# Nanobody design against a sigma-70 family sigma factor

The target, a sigma-70 family RNA polymerase sigma factor from Bacillaceae, possibly a single domain: MEDKKYNSHITFEEIVKQNERRIYYQLHKLNIRDPHQEFYQEGLVAMWNAYETYQPDKGPMATYFNYTIRNRLIDLIRKKGRNRNG

The starting nanobody, numbered sequentially along its chain: QVQLQESGGGLVQAGGSLRLSCAASGNISGIFRRGWYRQAPGKERELVASISLSGFTDYADSVKGRFTISRDNAKNTVYLQMNSLKPEDTAVYYCAAIKFDLRPNTPRELTKNAYWGQGTQVTVSS

Folding the sequences together gives this model.
Amino acid sequence: MEDKKYNSHITFEEIVKQNERRIYYQLHKLNIRDPHQEFYQEGLVAMWNAYETYQPDKGPMATYFNYTIRNRLIDLIRKKGRNRNG
Amino acid sequence: QVQLQESGGGLVQAGGSLRLSCAASGNISGIFRRGWYRQAPGKERELVASISLSGFTDYADSVKGRFTISRDNAKNTVYLQMNSLKPEDTAVYYCAAIKFDLRPNTPRELTKNAYWGQGTQVTVSS
């Protein structure tokens, strides 16, 4: 049985158009200042990972995208905090 | 590869308006943000305005309320409408197309993935 990417009928660019607001929502909710778009870039990477790995048994697609984006942004916050505080 | 062509710069009196255009050609796959940056003599290049793939905009504080970025996807062109121009807006304006490296196992170093136009001079006389 072949493992097929669930989103093979929708380009990643279209997925970003429909879901990019989730990155901005998380930036706002986590109170992230992002003048160099470092967090935004990580949000896009998270969205790519979600696009490549999503299957219906993961629950609703929107929930999966939100979860993946939030977790990656939190990981970046923690990485930057460790670098400043040791 | 992406080529960017700016137009619309020039000399204008303070309080005036200009509209910059930036046409993109070539393979625009992987471009997730387009924008305008400016560089005054002796200063570093700074963000003026940018627009994401879905239309979210960002503006420098110094231009908020005066400048508007927009785009026409059919023409692969972004615009910067500049109103209420001030002498402090005098600079070379560059359009940019930002490609992000989205590969899941890519090294953390983000490469210099922007494509740039040649720049167009905007001069605002007092």
């Amino acid at each position: 049985m072949e493992d097929k990417k669930y989103n093979s009928h929708i380009t990643f660019e279209e997925i970003v158009k429909q879901n990019e607001r989730r990155i901005y929502y998380q930036l706002h909710k986590l109170n992230i200042r992002d003048p160099h778009q470092e967090f935004y870039q990580e949000g896009l990477v998270a969205m790519w990972n979600a696009y490549e790995t999503y299957q219906p048994d993961k629950g609703p697609m929107a929930t999966y995208f939100n979860y993946t984006i939030r977790n990656r942004l939190i990981d970046l916050i923690r990485k930057k905090g460790r670098n400043r505080n040791g | 590869q992406v080529q960017l062509q700016e137009s619309g710069g020039g000399l204008v009196q303070a309080g005036g308006s200009l509209r910059l255009s930036c046409a993109a050609s070539g393979n625009i796959s992987g471009i997730f943000r387009r924008g305008w940056y400016r560089q005054a003599p002796g200063k570093e290049r700074e963000l003026v305005a940018s627009i994401s793939l879905s239309g979210f905009t960002d503006y420098a504080d110094s231009v908020k309320g005066r400048f508007t970025i927009s785009r026409d996807n059919a023409k692969n062109t972004v615009y910067l409408q500049m109103n209420s121009l001030k002498p402090e807006d005098t600079a070379v304006y560059y359009c940019a197309a930002i490609k992000f490296d989205l590969r899941p196992n890519t090294p953390r170093e983000l490469t210099k993935n922007a494509y740039w136009g040649q720049g167009t001079q905007v001069t605002v006389s007092s």

The site is largely helical. Binder Phe32 in CDR1 and Phe100 and Leu102 in CDR3 cover a hydrophobic patch of target Phe12, Val16, Tyr40, Leu44, Val45 and Trp48. Alongside, binder Ser52 and Ser54 in CDR2 hydrogen-bond to target Glu20, while binder Arg33 bonds to target Tyr24.

Every structure and binding effect here is a computed prediction, not a measurement. Each step mutates the reference, the best design so far, which is initially the starting nanobody.

## 1. Positions 56, 102 and 106

Phe56Tyr in CDR2, with Leu102Ile and Thr106Ser in CDR3, ranks about level with the reference, which stays. Binder Tyr56 keeps target Arg21 and Tyr24 but leaves Glu20. Ile102 holds only target Trp48, giving up Phe12, Leu44 and Val45, while Ser106 grazes target Gln41.

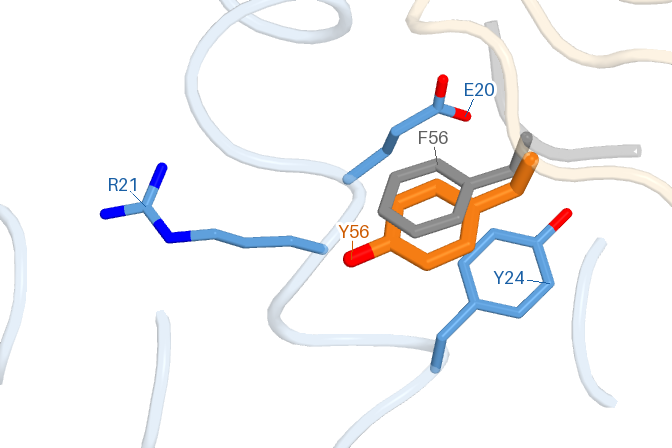
Phe56Tyr beside target Glu20, Arg21 and Tyr24, with the old side chain gray, the new one orange and target residues blue. Here and below, any dashes link polar atoms that lie close in one sampled model; only those that persist from model to model count as bonds in the text.

## 2. Positions 53, 100 and 104

Leu53Tyr in CDR2, with Phe100Leu and Pro104Val in CDR3, comes out far behind in the prediction. No reliable pose emerges. In the reference, Leu53 lies against target Glu13, Val16 and Lys17, Phe100 against Tyr40, Gln41 and Leu44, and Pro104 against Trp48. Reshaping all these surfaces together may spoil the fit.

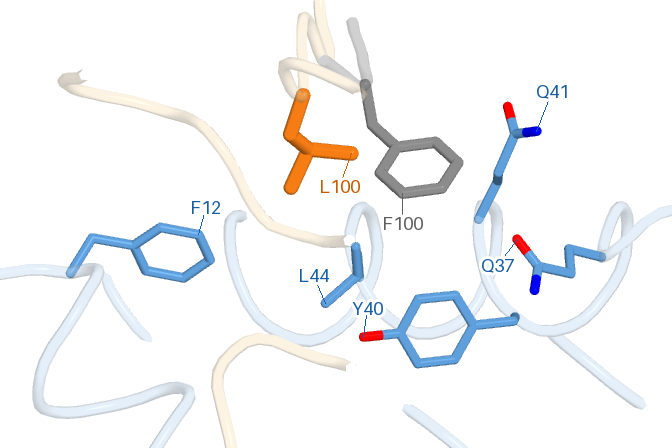
Phe100Leu laid onto the reference pose, with target Phe12, Gln37, Tyr40, Gln41 and Leu44.

## 3. Positions 33, 58 and 104

Arg33Gly in CDR1, Asp58Phe in CDR2 and Pro104Gly are together computed to be unfavorable. The pose is uncertain. Glycine cannot replace Arg33's bond to target Tyr24 or Pro104's packing on Trp48, and it may loosen both loops. The original Asp58 only brushes the target.

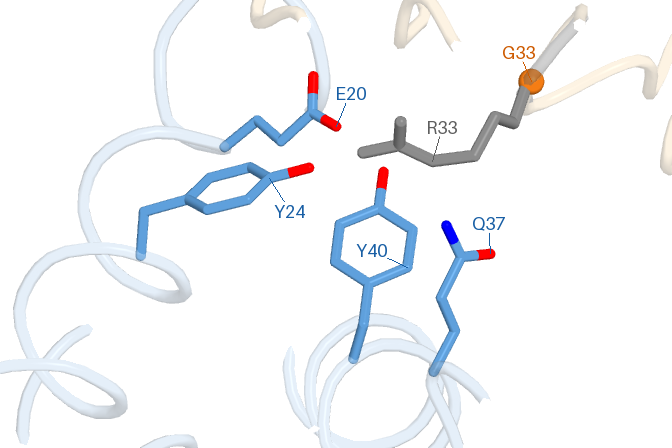
Arg33Gly overlaid on the reference pose, with target Glu20, Tyr24, Gln37 and Tyr40.

## 4. Positions 33, 58 and 108

Arg33Asn and Asp58Asn, with Arg108Gly in CDR3, leave predicted binding essentially unchanged, and none is kept. Binder Asn33 loses the bond to target Tyr24 and just reaches Gln37 and Tyr40, suggesting that the bond is dispensable. Asn58 and Gly108 make only glancing contact.

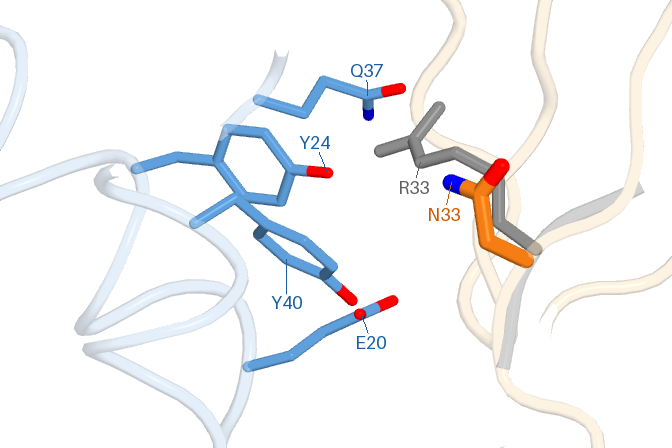
Arg33Asn near target Glu20, Tyr24, Gln37 and Tyr40.

## 5. Positions 29, 53 and 100

With Ser29Phe in CDR1, Leu53Met and Phe100Tyr, the nanobody is predicted to bind more weakly. Its placement is unreliable. Ser29 is peripheral in the reference, so likelier causes are a more flexible chain against target Val16 or an added hydroxyl near Leu44.

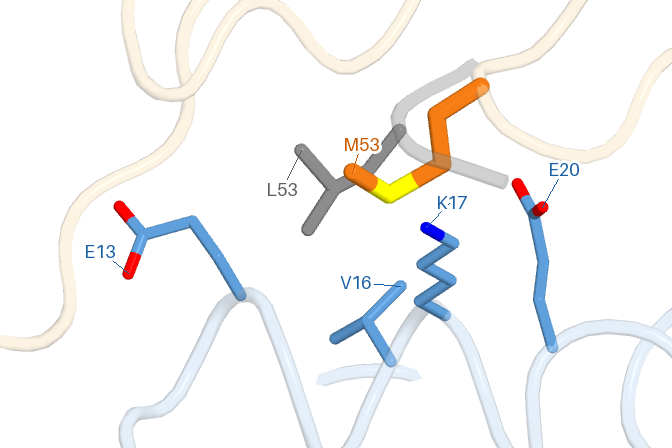
Leu53Met with target Glu13, Val16, Lys17 and Glu20.

## 6. Positions 54, 102 and 108

Ser54Asp in CDR2, Leu102Ile and Arg108Gln rank far worse, without a dependable pose. Step 1 tolerates Ile102, and Arg108 has no lasting contact, so suspicion falls on Asp54. It replaces a hydrogen-bond donor to target Glu20 with a like charge.

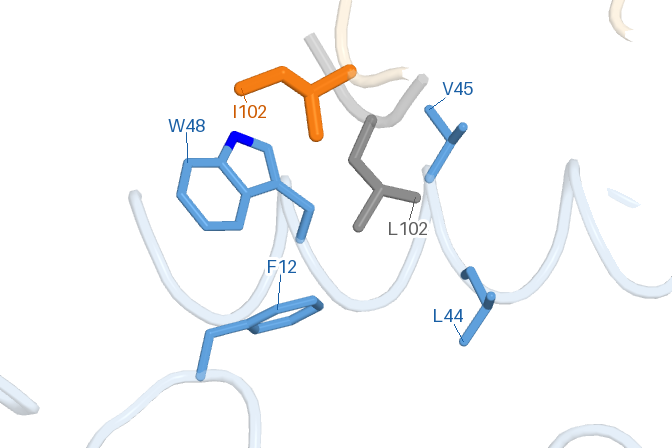
Leu102Ile placed on the reference pose, with target Phe12, Leu44, Val45 and Trp48.

## 7. Positions 52, 54 and 58

Ser52Trp, Ser54Asp and Asp58Ser, all in CDR2, are computed to be strongly unfavorable. No convincing complex forms. Both serines that bond to target Glu20 are gone. Aspartate may again repel that carboxylate, and tryptophan is probably too bulky beside it.

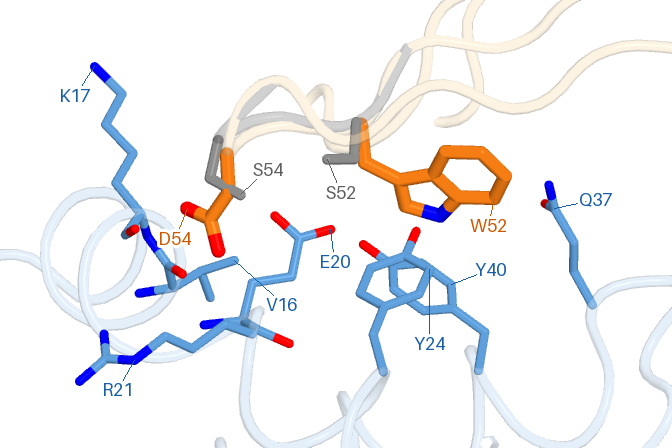
Ser54Asp and Ser52Trp laid onto the reference pose, with target Val16, Lys17, Glu20, Arg21, Tyr24, Gln37 and Tyr40.

## 8. Positions 33, 53 and 100

Arg33His, Leu53Ser and Phe100Asn fall far behind in the prediction, with no settled pose. Small polar residues at binder positions 53 and 100 plausibly strip the hydrophobic cover from target Val16, Tyr40 and Leu44. The histidine's share cannot be separated.

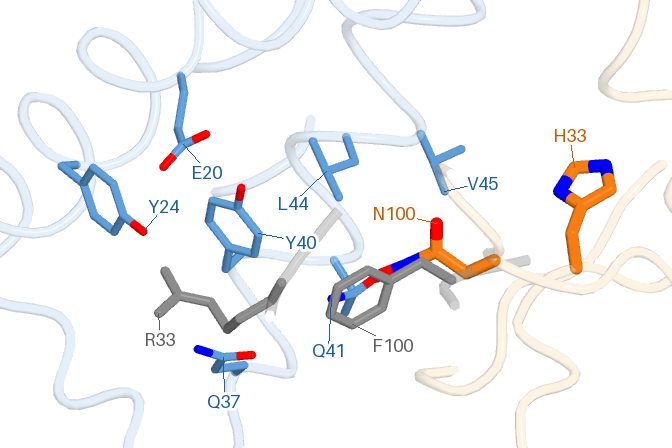
Phe100Asn and Arg33His with target Glu20, Tyr24, Gln37, Tyr40, Gln41, Leu44 and Val45.

## 9. Positions 52, 108 and 110

The variant carrying Ser52Thr, plus Arg108Lys and Leu110Lys in CDR3, is predicted to bind much more weakly. It has no trustworthy pose. Threonine keeps a hydroxyl, but its methyl may crowd target Glu20, while Lys110 puts a charge where leucine rests on target Gln41.

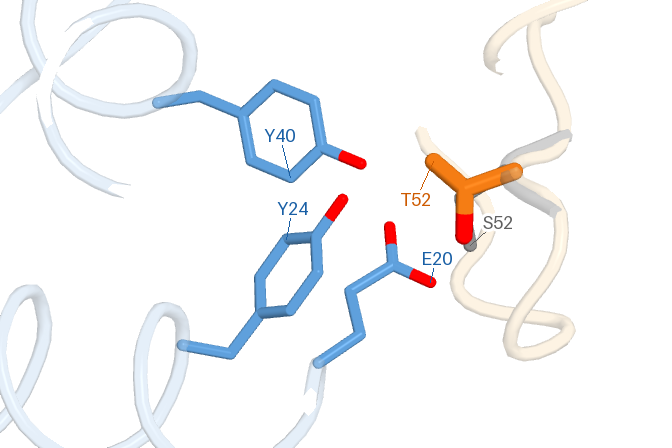
Ser52Thr overlaid on the reference pose, with target Glu20, Tyr24 and Tyr40.

## 10. Positions 50, 52 and 108

Ser50Tyr and Ser52Ala in CDR2, with Arg108Tyr, rank much worse. The pose is unresolved. Alanine cannot bond to target Glu20, and Tyr50 adds bulk where serine skims target Gln37, but the contacts do not identify a cause.

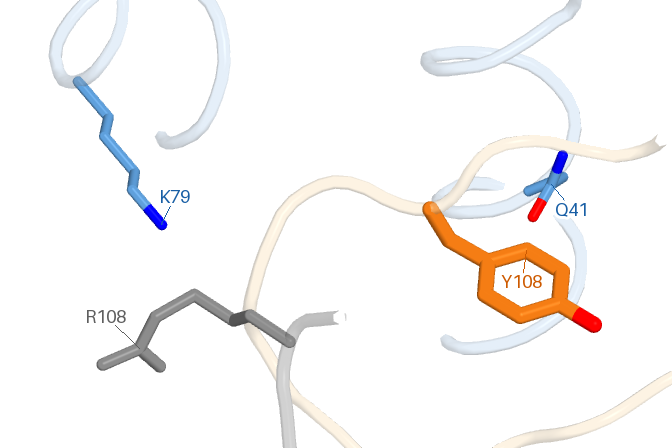
Arg108Tyr placed on the reference pose, with target Gln41 and Lys79.

## 11. Positions 32, 100 and 101

Phe32Ile in CDR1, with Phe100Leu and Asp101Glu in CDR3, is computed to be very unfavorable, and placement is again uncertain. In the reference, Phe32 covers target Phe12, Glu13, Val16 and Leu44, whereas Asp101 only grazes Val45. Losing both binder rings probably leaves the hydrophobic patch underfilled.

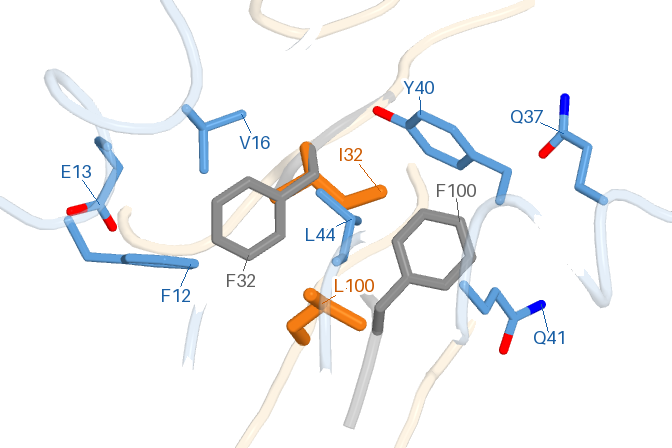
Phe100Leu and Phe32Ile laid onto the reference pose, with target Phe12, Glu13, Val16, Gln37, Tyr40, Gln41 and Leu44.

## 12. Positions 30, 102 and 108

Gly30Tyr in CDR1, Leu102Phe and Arg108Asn come out even in the prediction, so the reference stands. The pose shifts, with binder Tyr30 reaching target Phe12 and Phe102 retaining only Trp48. Binder Arg33 and the Asp101 backbone gain hydrogen bonds to target Gln37 and Gln41, respectively, while Leu110 leaves Gln41. Gains and losses may cancel.

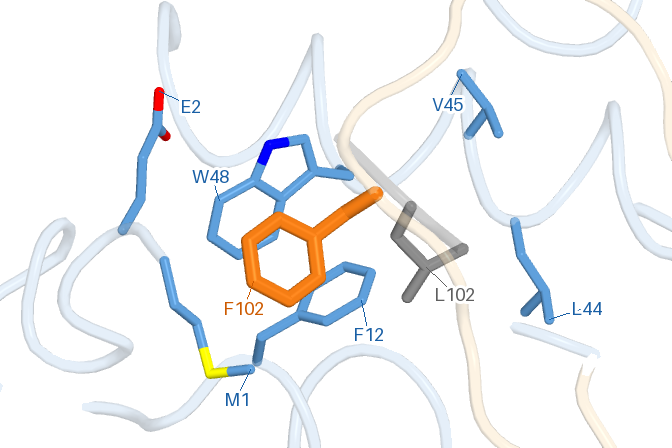
Leu102Phe with target Met1, Glu2, Phe12, Leu44, Val45 and Trp48.

## 13. Positions 56, 100 and 102

Phe56Tyr, Phe100Leu and Leu102Ile rank worse. Binder Tyr56 sits as in step 1, and Ile102 touches target Phe12 and Trp48. Leu100 keeps target Leu44 but loses Tyr40 and Gln41. Apart from peripheral position 106, only Phe100Leu separates this variant from the neutral step 1, which points to the missing ring.

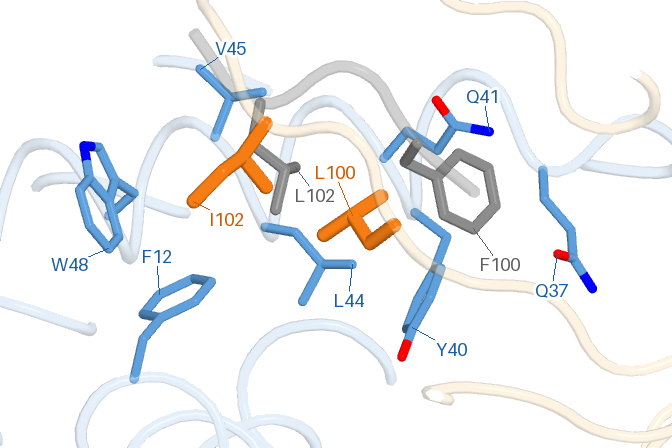
Leu102Ile and Phe100Leu with target Phe12, Gln37, Tyr40, Gln41, Leu44, Val45 and Trp48.

## 14. Positions 50, 56 and 102

Ser50Ile, Phe56Met and Leu102Val are computed to be roughly neutral and are not carried forward. Binder Met56 still lies on target Arg21 and Tyr24, and Val102 on Val45 and Trp48, so both positions seem to accept varied hydrophobic shapes. At target Gln37, Ile50 stays marginal, binder Leu47 gains packing, and Arg33 trades packing for a hydrogen bond.

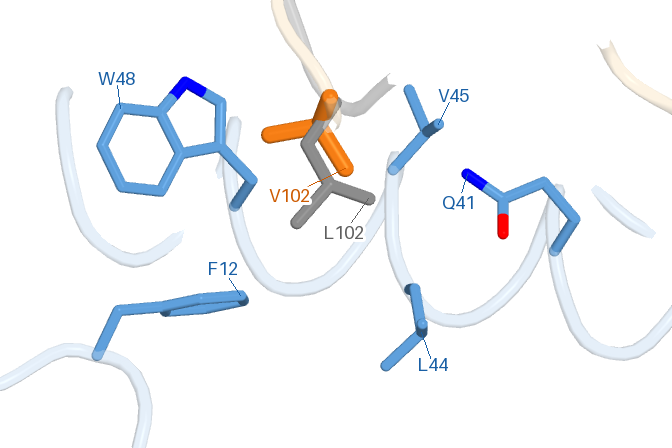
Leu102Val with target Phe12, Gln41, Leu44, Val45 and Trp48.

## 15. Positions 52, 56 and 98

Ser52Gly and Phe56Tyr, with Ile98Leu in CDR3, come out far ahead in the prediction and become the reference. The pose shifts. Gly52 gives up the bond to target Glu20, and binder Arg33 now forms a salt bridge there. Leu98 packs against target Tyr40 and Gln41, where isoleucine had no lasting contact, and Tyr56 keeps Arg21 and Tyr24.

Framework Tyr37 of the binder gains a bond to target Gln37, while binder Leu102 and Leu110 leave target Val45 and Gln41. Glycine may free room near Glu20 that alanine cannot, and leucine's different branching may improve its reach, but neither mutation is isolated.

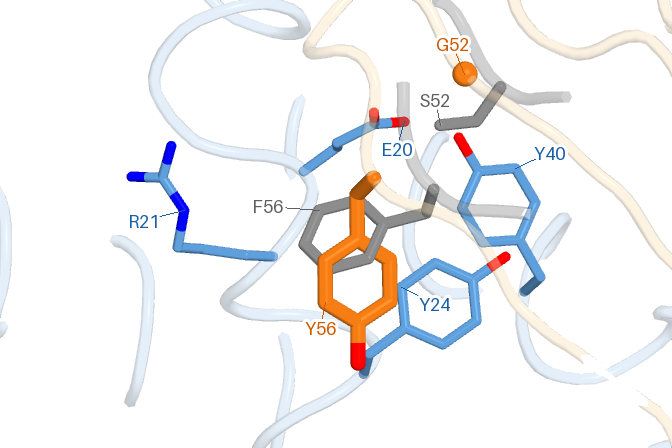
Phe56Tyr and Ser52Gly with target Glu20, Arg21, Tyr24 and Tyr40.

## 16. Positions 33, 105 and 106

With Arg33Asn, plus Asn105Gly and Thr106Ser in CDR3, the design is predicted to bind more tightly and becomes the reference. Binder Asn33 exchanges the salt bridge to target Glu20 and the bond to Tyr24 for hydrogen bonds to Gln37 and Tyr40. Binder Ser54 gains a bond to target Arg21.

Asn33 barely reaches these partners in step 4, so the shifted pose may suit its short amide. Positions 105 and 106 make no lasting contact, though they could affect loop shape.

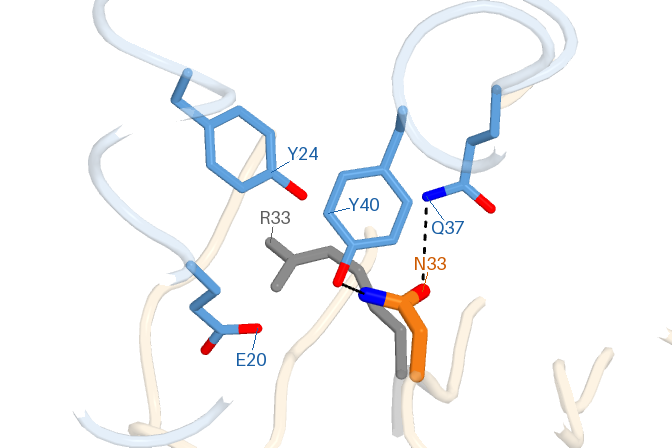
Arg33Asn beside target Glu20, Tyr24, Gln37 and Tyr40.

## The resulting design

The best design carries Arg33Asn, Ser52Gly, Phe56Tyr, Ile98Leu, Asn105Gly and Thr106Ser: QVQLQESGGGLVQAGGSLRLSCAASGNISGIFNRGWYRQAPGKERELVASIGLSGYTDYADSVKGRFTISRDNAKNTVYLQMNSLKPEDTAVYYCAALKFDLRPGSPRELTKNAYWGQGTQVTVSS

It ranks far better than the start, with a confidently predicted interface. Binder framework residues Tyr37, Glu44, Arg45 and Leu47 engage the target's Pro35–Gln37 loop. Binder Lys112 forms a salt bridge with target Glu42, and Arg108 with Glu52, though it also approaches the like-charged target Lys5.

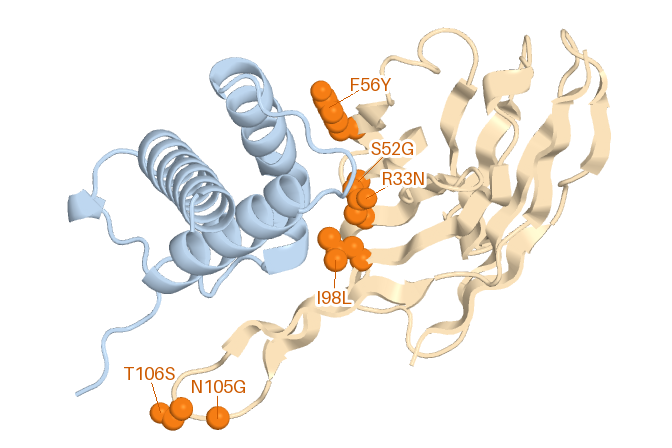
The final complex, with the target pale blue, the binder pale orange and the mutated side chains as orange spheres.

## What this target wants

The predictions favor hydrophobic cover on the helices. Binder Phe32 and Leu53 serve the target's Phe12–Lys17 stretch, Leu98 serves Tyr40 and Gln41, and Phe100 serves Leu44 and Val45. Binder positions 56, against target Arg21 and Tyr24, and 102, against Trp48, accept several aromatic or aliphatic side chains.

At the polar edge, they favor binder Ser54 bonding to target Glu20 and Arg21, with Gly52 beside it and Asn33 bonding to target Gln37 and Tyr40.

They disfavor variants that put aspartate at binder position 54, put tryptophan, threonine or alanine at 52, or replace Phe32, Leu53 or Phe100. These changes always come with others, so the individual attributions remain inferences.